# Nanobody designs against an AlpA family transcriptional regulator

The target was an AlpA family transcriptional regulator from the Terrabacteria group.

Target sequence: MTTSALRPALTAVDIGERLSLNRTSVYRLFSRKNHPLPHVRTGDTGVRVQADTFERWLREEEQMSVGATTSRRRA

Starting nanobody, numbered sequentially along the chain: QVQLQESGGGLVEAGGSLRLSCLGSGLTSSFFFVGWFRQAPGKEREFVASINLVKGSTNYADSVKGRFTISRDNAKNTVYLQMSSLKPEDTAVYYCAGNDFDGRRVWGQGTQVTVSS

Backbone model:
């Protein structure tokens, strides 16, 4: 069964290629407690991540790595 | 367990240059981002620069753009911060940090940079 979405989405394989990670490491990103990579399941074993979701998650990973901004973090 | 270790700090005159190093065993295979941060006396720790170890893209705080360059050497598991045109306000303890695959923040111990006028 093909996906019902008409837009391309990233599979676990696609994520691994982009991040230079094996499948086990990609699944750890889906299931980790701190800032998991958002995903939807497709059937029993499939996983999909929208490309813009993935890019936003990477940006958030960078933001979390860089700590608070200098001016507005404590509101 | 990956640990980060900074080196290269010291005393330098205003206008001078220093290169900081952040070494970690398996650094390029353990982190997506590595960043440099600094904390001056009486101030909060602030972001300086970061590098995306997958894509190679960089990001800089406005206060250091054009003067500092972050780079990496994958073969040496090292991230560098080249600091040029240093000013007294760049005086701080500099830290490198990244998030590991479990999302935990890992910090180095810090290296002191002192810029005299």
């Amino acid at each position: 069964m093909t996906t019902s979405a008409l837009r391309p989405a990233l599979t676990a394989v696609d994520i691994g290629e982009r991040l230079s990670l094996n499948r086990t490491s990609v699944y750890r990103l889906f299931s980790r407690k701190n800032h998991p990579l958002p995903h939807v399941r497709t059937g029993d074993t499939g996983v999909r991540v929208q490309a813009d979701t993935f890019e936003r998650w990477l940006r958030e990973e960078e933001q979390m790595s860089v700590g608070a901004t200098t001016s507005r973090r404590r509101a | 367990q990956v640990q980060l270790q900074e080196s290269g700090g010291g005393l330098v005159e205003a206008g001078g240059s220093l290169r900081l190093s952040c070494l970690g065993s398996g650094l390029t295979s353990s982190f997506f981002f590595v960043g440099w941060f600094r904390q001056a006396p009486g101030k909060e720790r602030e972001f300086v620069a970061s590098i995306n170890l997958v894509k190679g893209s960089t990001n800089y705080a406005d206060s250091v753009k054009g003067r500092f360059t972050i780079s990496r050497d994958n073969a040496k598991n090292t991230v560098y911060l080249q600091m040029s045109s240093l000013k007294p306000e760049d005086t701080a303890v500099y830290y490198c940090a990244g998030n590991d695959f479990d999302g935990r923040r890992v910090w180095g111990q810090g290296t002191q940079v002192t810029v005299s006028s």

All structures and outcomes here were computed, and none was measured in an assay.

## The CDR2 loop

The opening trial made N52L in the binder's CDR2. The starting design could not be placed reliably on the target, so N52 had no assignable contacts. The mutant was flagged as probably far tighter and became the reference. L52 rested against target L19, suggesting that a nonpolar side chain helped the loop settle where a polar amide had not.

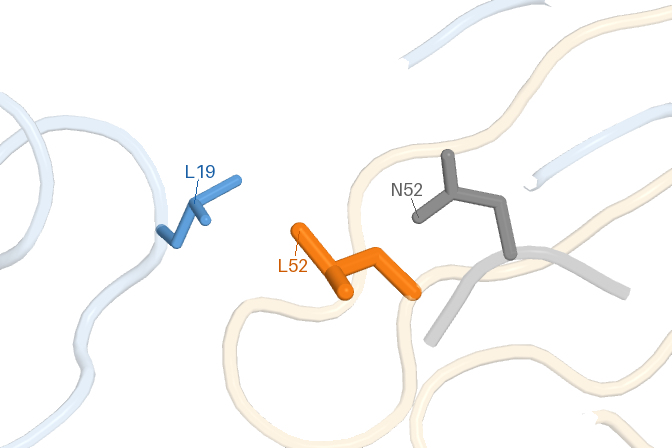
N52L beside target L19, with the old side chain in gray, the new one in orange and target residues in blue. Each close-up shows one of several predicted models, with close polar atoms joined by dashes; only those that persist from model to model count as bonds in the text.

N59T changed a binder residue that both touched and hydrogen-bonded to target E62. Recognition was predicted to improve, and this design became the reference. T59 kept the contact without the bond, while binder S50 gained a hydrogen bond to the E62 backbone. The shorter side chain may have let CDR2 seat better, outweighing the loss of binder F37's contact with target Q63 and binder N99's bond to target E61.

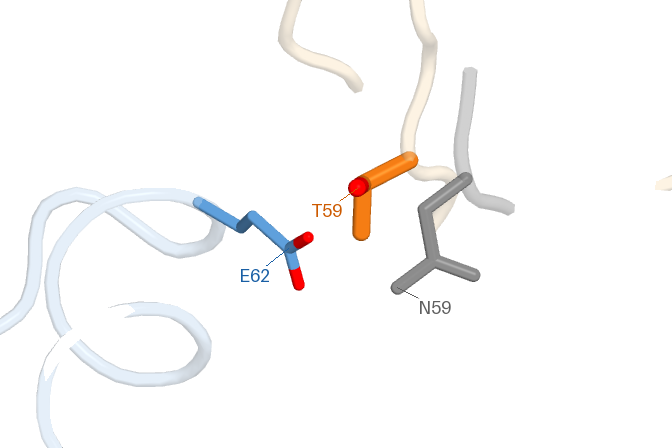
N59T beside target E62.

V54H replaced a binder valine lying against target S20 and L21. Carrying it, the modelled complex appeared far less stable, and the reference stood. H54 touched the same residues, and binder T59 even gained a hydrogen bond to target E62, so the contacts did not explain the drop.

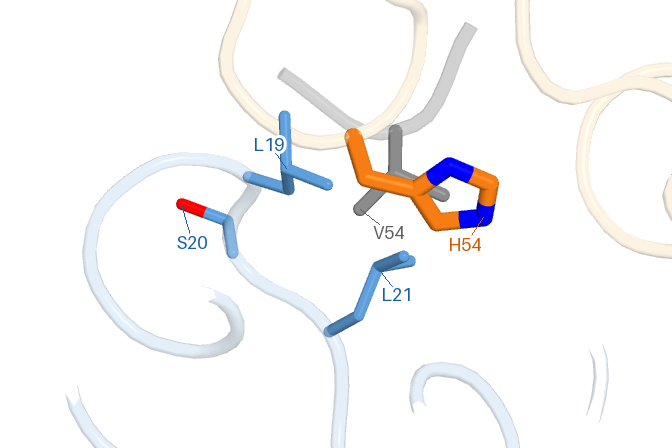
V54H with target L19, S20 and L21.

## CDR1 and CDR3 against the target's helices

F32V removed a CDR1 ring that touched target L19, L21, L29, W57 and E61. In the model this impaired binding, and it was not kept. V32 only grazed target L29 and R32. Valine was probably too short to span this largely hydrophobic patch.

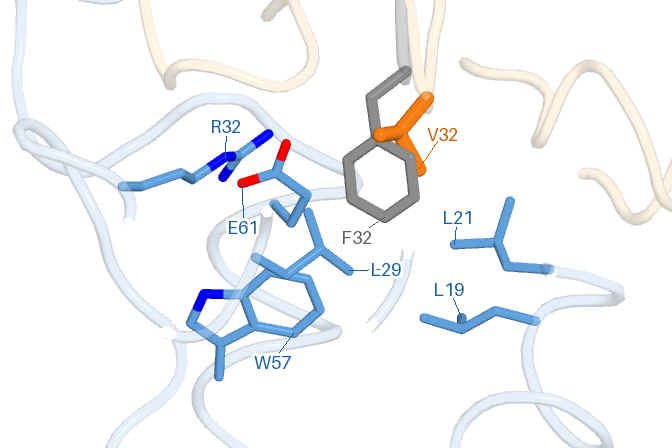
F32V with target L19, L21, L29, R32, W57 and E61.

F33W enlarged the neighboring binder ring, which lay on target L58, E61 and E62. It was flagged as probably far looser than the reference and was dropped. The pose shifted, W33 moved to target S65, and the binder's F32, F37 and F47 lost target L21, M64 and Q63, respectively. The indole was probably too large for the original site.

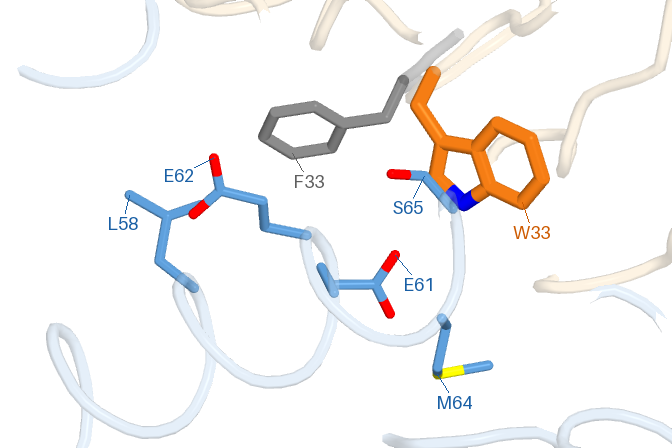
F33W with target L58, E61, E62, M64 and S65.

G103F added a ring in CDR3 where glycine had only brushed target R32 and N34. Recognition was predicted to deteriorate sharply, so glycine stayed. F103 reached target E61 and M64, but the binder moved and its F32 left target L19 and L21. The loop may have needed glycine's small size or its backbone freedom.

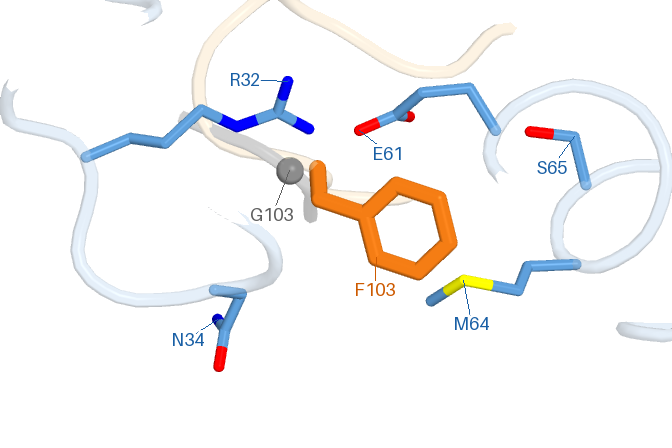
G103F with target R32, N34, E61, M64 and S65.

F32I returned to the binder ring spanning target L19, L21, L29, W57 and E61. The predicted complex appeared much less stable, and F32 was retained. I32 held only target L29, and binder V54 lost target L21. As with valine, hydrophobicity alone seemed insufficient without the ring's reach and flat face.

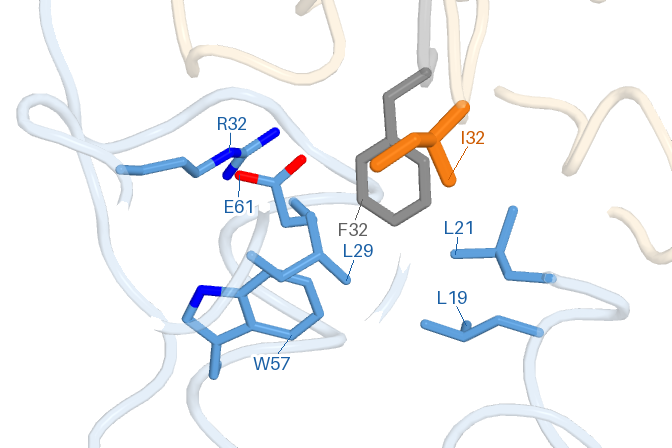
F32I with target L19, L21, L29, R32, W57 and E61.

F33A stripped away the binder ring on target L58, E61 and E62. Modelled binding was about unaffected, and the reference did not change. A33 touched target M64, while binder L52 moved from target L19 to E62 and binder F32 lost target L19 and L21. New hydrogen bonds from CDR3 to the backbone of target V66 and A68 may have offset the losses. Position 33 seemed to tolerate less bulk more readily than more.

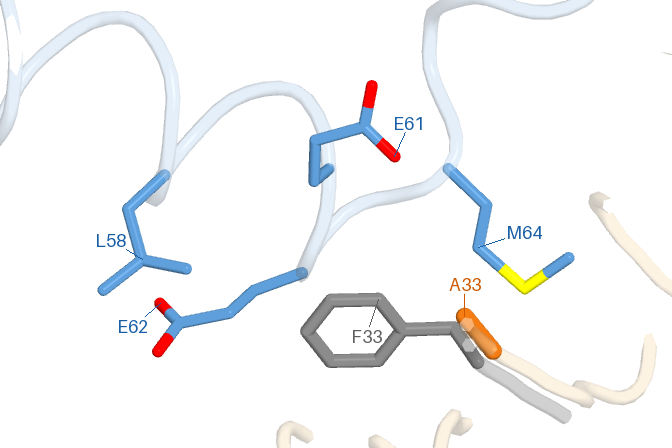
F33A with target L58, E61, E62 and M64.

## CDR2, CDR3 and the region around target E62

V54T+T59N altered the binder's valine on target S20 and L21 and its threonine on target E62. The pair was flagged as probably looser and was set aside. T54 added a hydrogen bond to the target L19 backbone, and N59 regained its bond to E62. However, binder S50 lost its bond to the E62 backbone, and binder F32 lost target L21 and E61. The reversion at 59 plausibly contributed, given the earlier N59T result, but T54 was never tested alone.

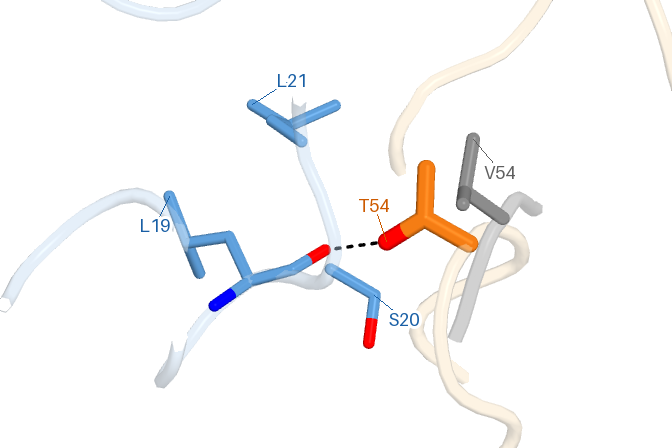
V54T, from V54T+T59N, with target L19, S20 and L21.

T59I+F101M changed the binder threonine on target E62 and a CDR3 ring on target L21, S25 and R28. With both made, recognition was expected to deteriorate greatly, and neither was kept. I59 still touched E62. M101 lost S25 but kept the other contacts, including a backbone hydrogen bond to target R32. The pose shifted, taking binder F37 and F47 to target V66 and breaking binder S50's bond. Either mutation could have been responsible.

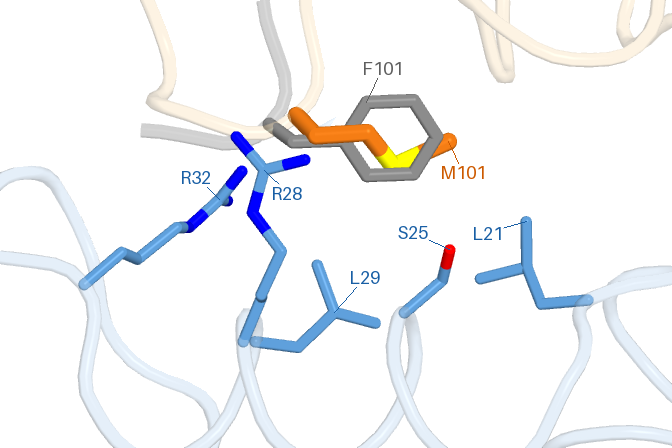
F101M, from T59I+F101M, with target L21, S25, R28, L29 and R32.

A97Q lengthened a residue at the base of CDR3 that had just reached target M64. The computed complex appeared far less stable, so alanine remained. Q97 only skimmed target M64 and S65, while binder N99 traded its M64 contact for a hydrogen bond to target E61. Glutamine may have disturbed the fit around M64, though the contact changes were modest for so large a drop.

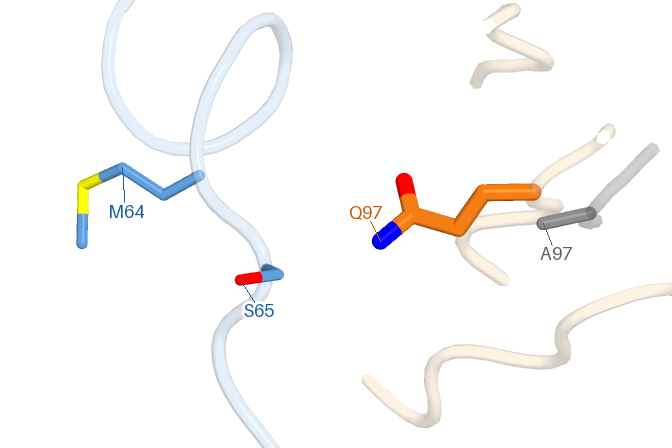
A97Q with target M64 and S65.

S50G deleted the binder hydroxyl that bonded to the backbone of target E62. It appeared to impair modelled binding severely and was discarded. G50 made no lasting contact, and binder F37 and F47 slid from target M64 and Q63 to V66. The serine's bond had probably helped hold this stretch in register.

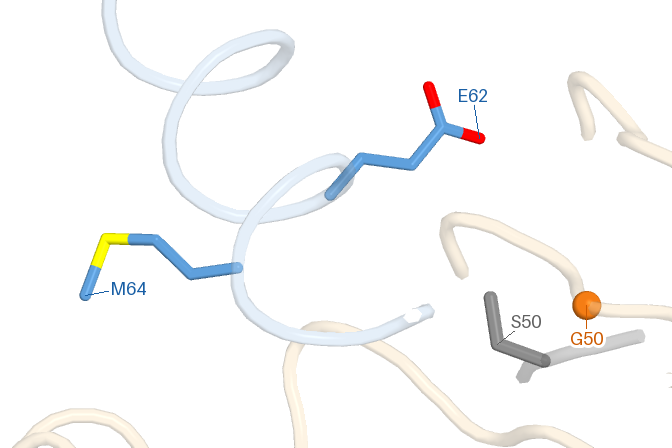
S50G with target E62 and M64.

G103L placed an aliphatic side chain at the binder glycine near target R32 and N34. It was flagged as probably much looser, and the reference stood. No reliable pose emerged, so there were no new contacts to read. Together with G103F, this suggested that the position could not take bulk.

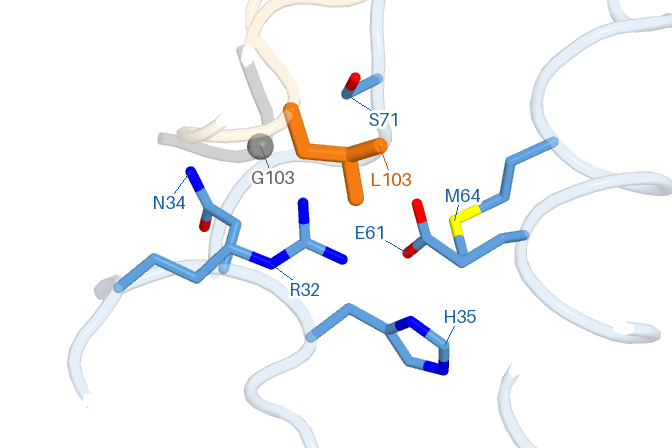
G103L with target R32, N34, H35, E61, M64 and S71.

S50N exchanged the binder hydroxyl bonded to the target E62 backbone for a larger amide. Recognition was predicted to worsen greatly, and serine stayed. In a shifted pose, N50 bonded to target S65 and touched V66, while binder F37 and F47 again lost target M64 and Q63. Since glycine also fared poorly, the site seemed to need both serine's size and its hydroxyl.

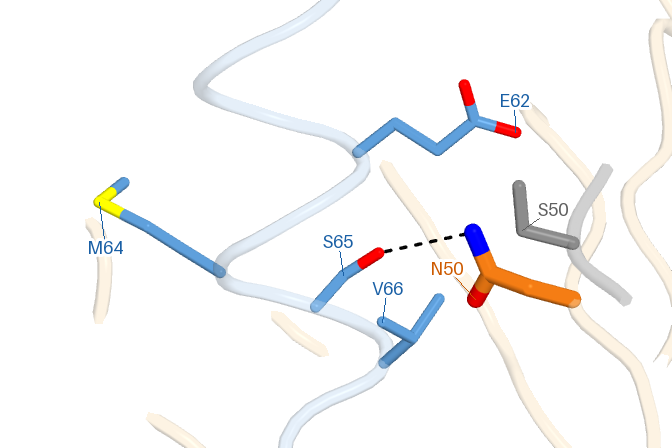
S50N with target E62, M64, S65 and V66.

## The loops facing target L21 and E62

F33A+V54H combined mutations at the binder ring on target L58, E61 and E62 and the binder valine on target S20 and L21. Carrying both, the predicted complex appeared more stable, and it became the reference. A33 only grazed target E61 and M64, and H54 kept S20 and L21. Binder L52 moved from target L19 to E62, binder F101 gained target L29, and binder K55 lost target S20 and its bond to the R18 backbone. Singly, F33A had been neutral and V54H strongly unfavorable, so the gain belonged to the pair. Removing the ring may have let the binder settle in a way that accommodated histidine.

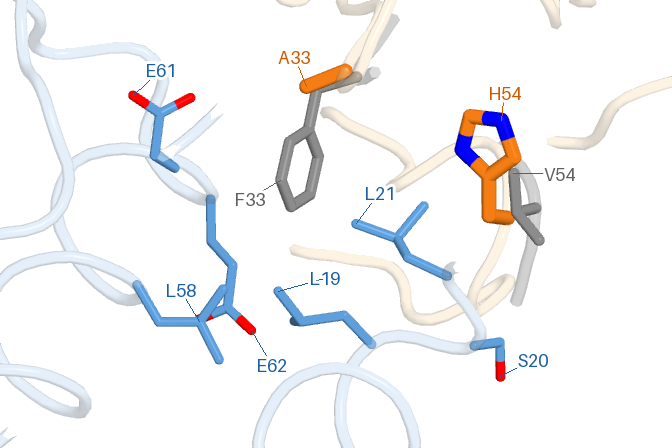
F33A+V54H with target L19, S20, L21, L58, E61 and E62.

F101G removed the binder ring covering target L21, S25, R28 and L29, at a residue whose backbone bonded to target R32. Modelled binding was greatly impaired, and the mutation was dropped. G101 had only a backbone hydrogen bond to target R28, and binder D100 lost its bond to R32. New bonds from binder D102 to target N34 apparently could not replace the ring's buried surface.

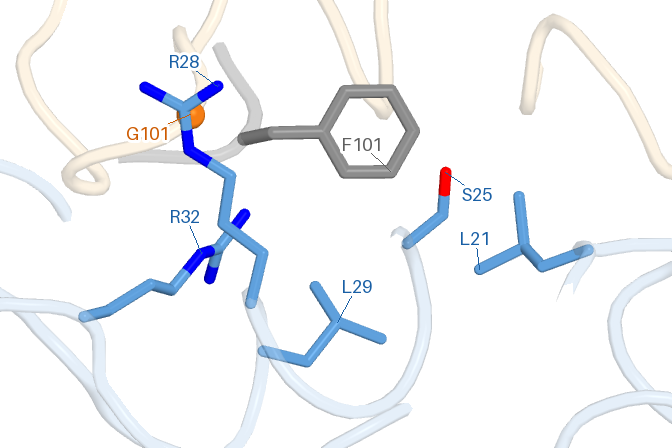
F101G with target L21, S25, R28, L29 and R32.

L52Q+F101I changed the binder leucine on target E62 and that same ring on target L21, S25, R28 and L29. The pair was flagged as probably far looser and was not adopted. I101 preserved the ring's contacts, whereas Q52 scarcely reached E62. Binder T59 also lost E62, although binder S57 gained a hydrogen bond to it. This hinted at position 52, but a poorer fit by isoleucine could not be excluded.

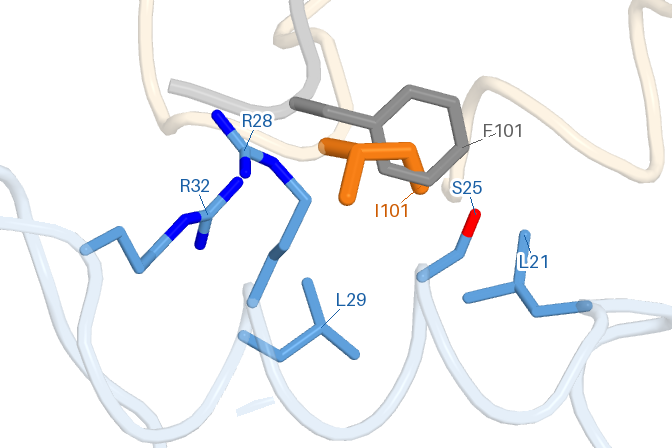
F101I, from L52Q+F101I, with target L21, S25, R28, L29 and R32.

L52G removed the binder side chain resting on target E62. Recognition was predicted to deteriorate sharply, and the reference was unchanged. G52 hardly touched E62, the pose shifted, and the binder lost F32's contact with target L21, F47's with Q63 and S50's bond to the E62 backbone. In keeping with the asparagine and glutamine variants, leucine's nonpolar bulk probably helped position the binder.

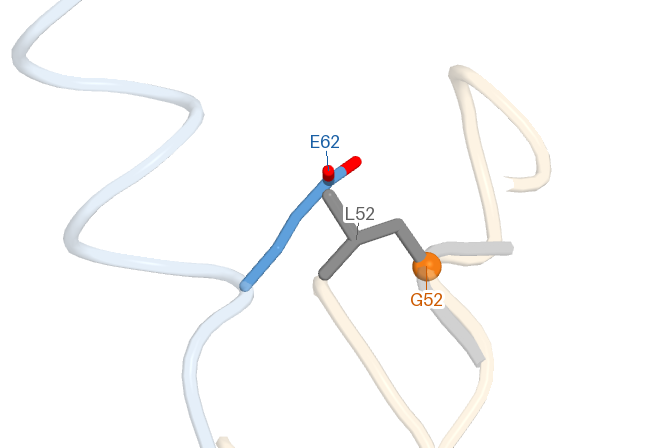
L52G beside target E62, with the old binder laid onto the new pose.

## The interface as a whole

The best design carried F33A+N52L+V54H+N59T. It had a confidently modelled interface and was predicted to bind far better than the start.

Its sequence: QVQLQESGGGLVEAGGSLRLSCLGSGLTSSFFAVGWFRQAPGKEREFVASILLHKGSTTYADSVKGRFTISRDNAKNTVYLQMSSLKPEDTAVYYCAGNDFDGRRVWGQGTQVTVSS

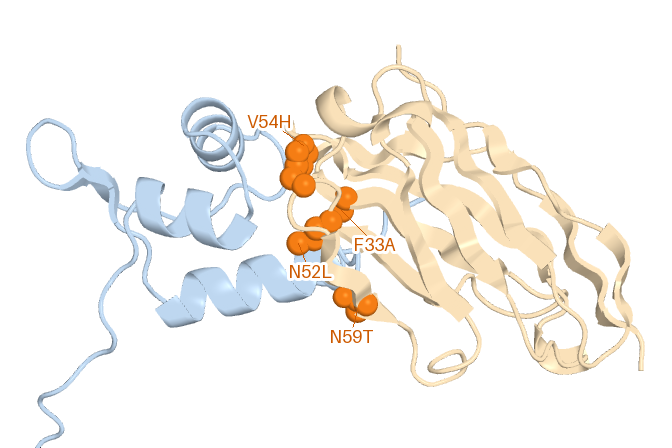
The whole final complex, with the target in pale blue, the binder in pale orange and side chains that differ from the start as orange spheres.

The predictions favored aromatic cover for the target's hydrophobic patch: binder F32 across target L19, L21, L29, W57 and E61, and binder F101 across target L21, S25, R28 and L29. Around target E62 they favored a nonpolar leucine at binder 52, threonine at 59, and serine at 50 bonding to the target backbone. Histidine at binder 54 was favored only alongside alanine at 33.

Other modelled contacts went untested by direct mutation. Binder F37, N99 and R105 surrounded target M64, binder F47 lay on target Q63, and binder D102 formed a salt bridge with target R28.

The predictions argued against bulk at binder 97 and 103, tryptophan at 33, small aliphatic replacements at 32, and glycine at 50, 52 or 101. They also disfavored poses that slid the binder's framework toward target S65 and V66, and extra hydrogen bonds gained at the cost of nonpolar contact.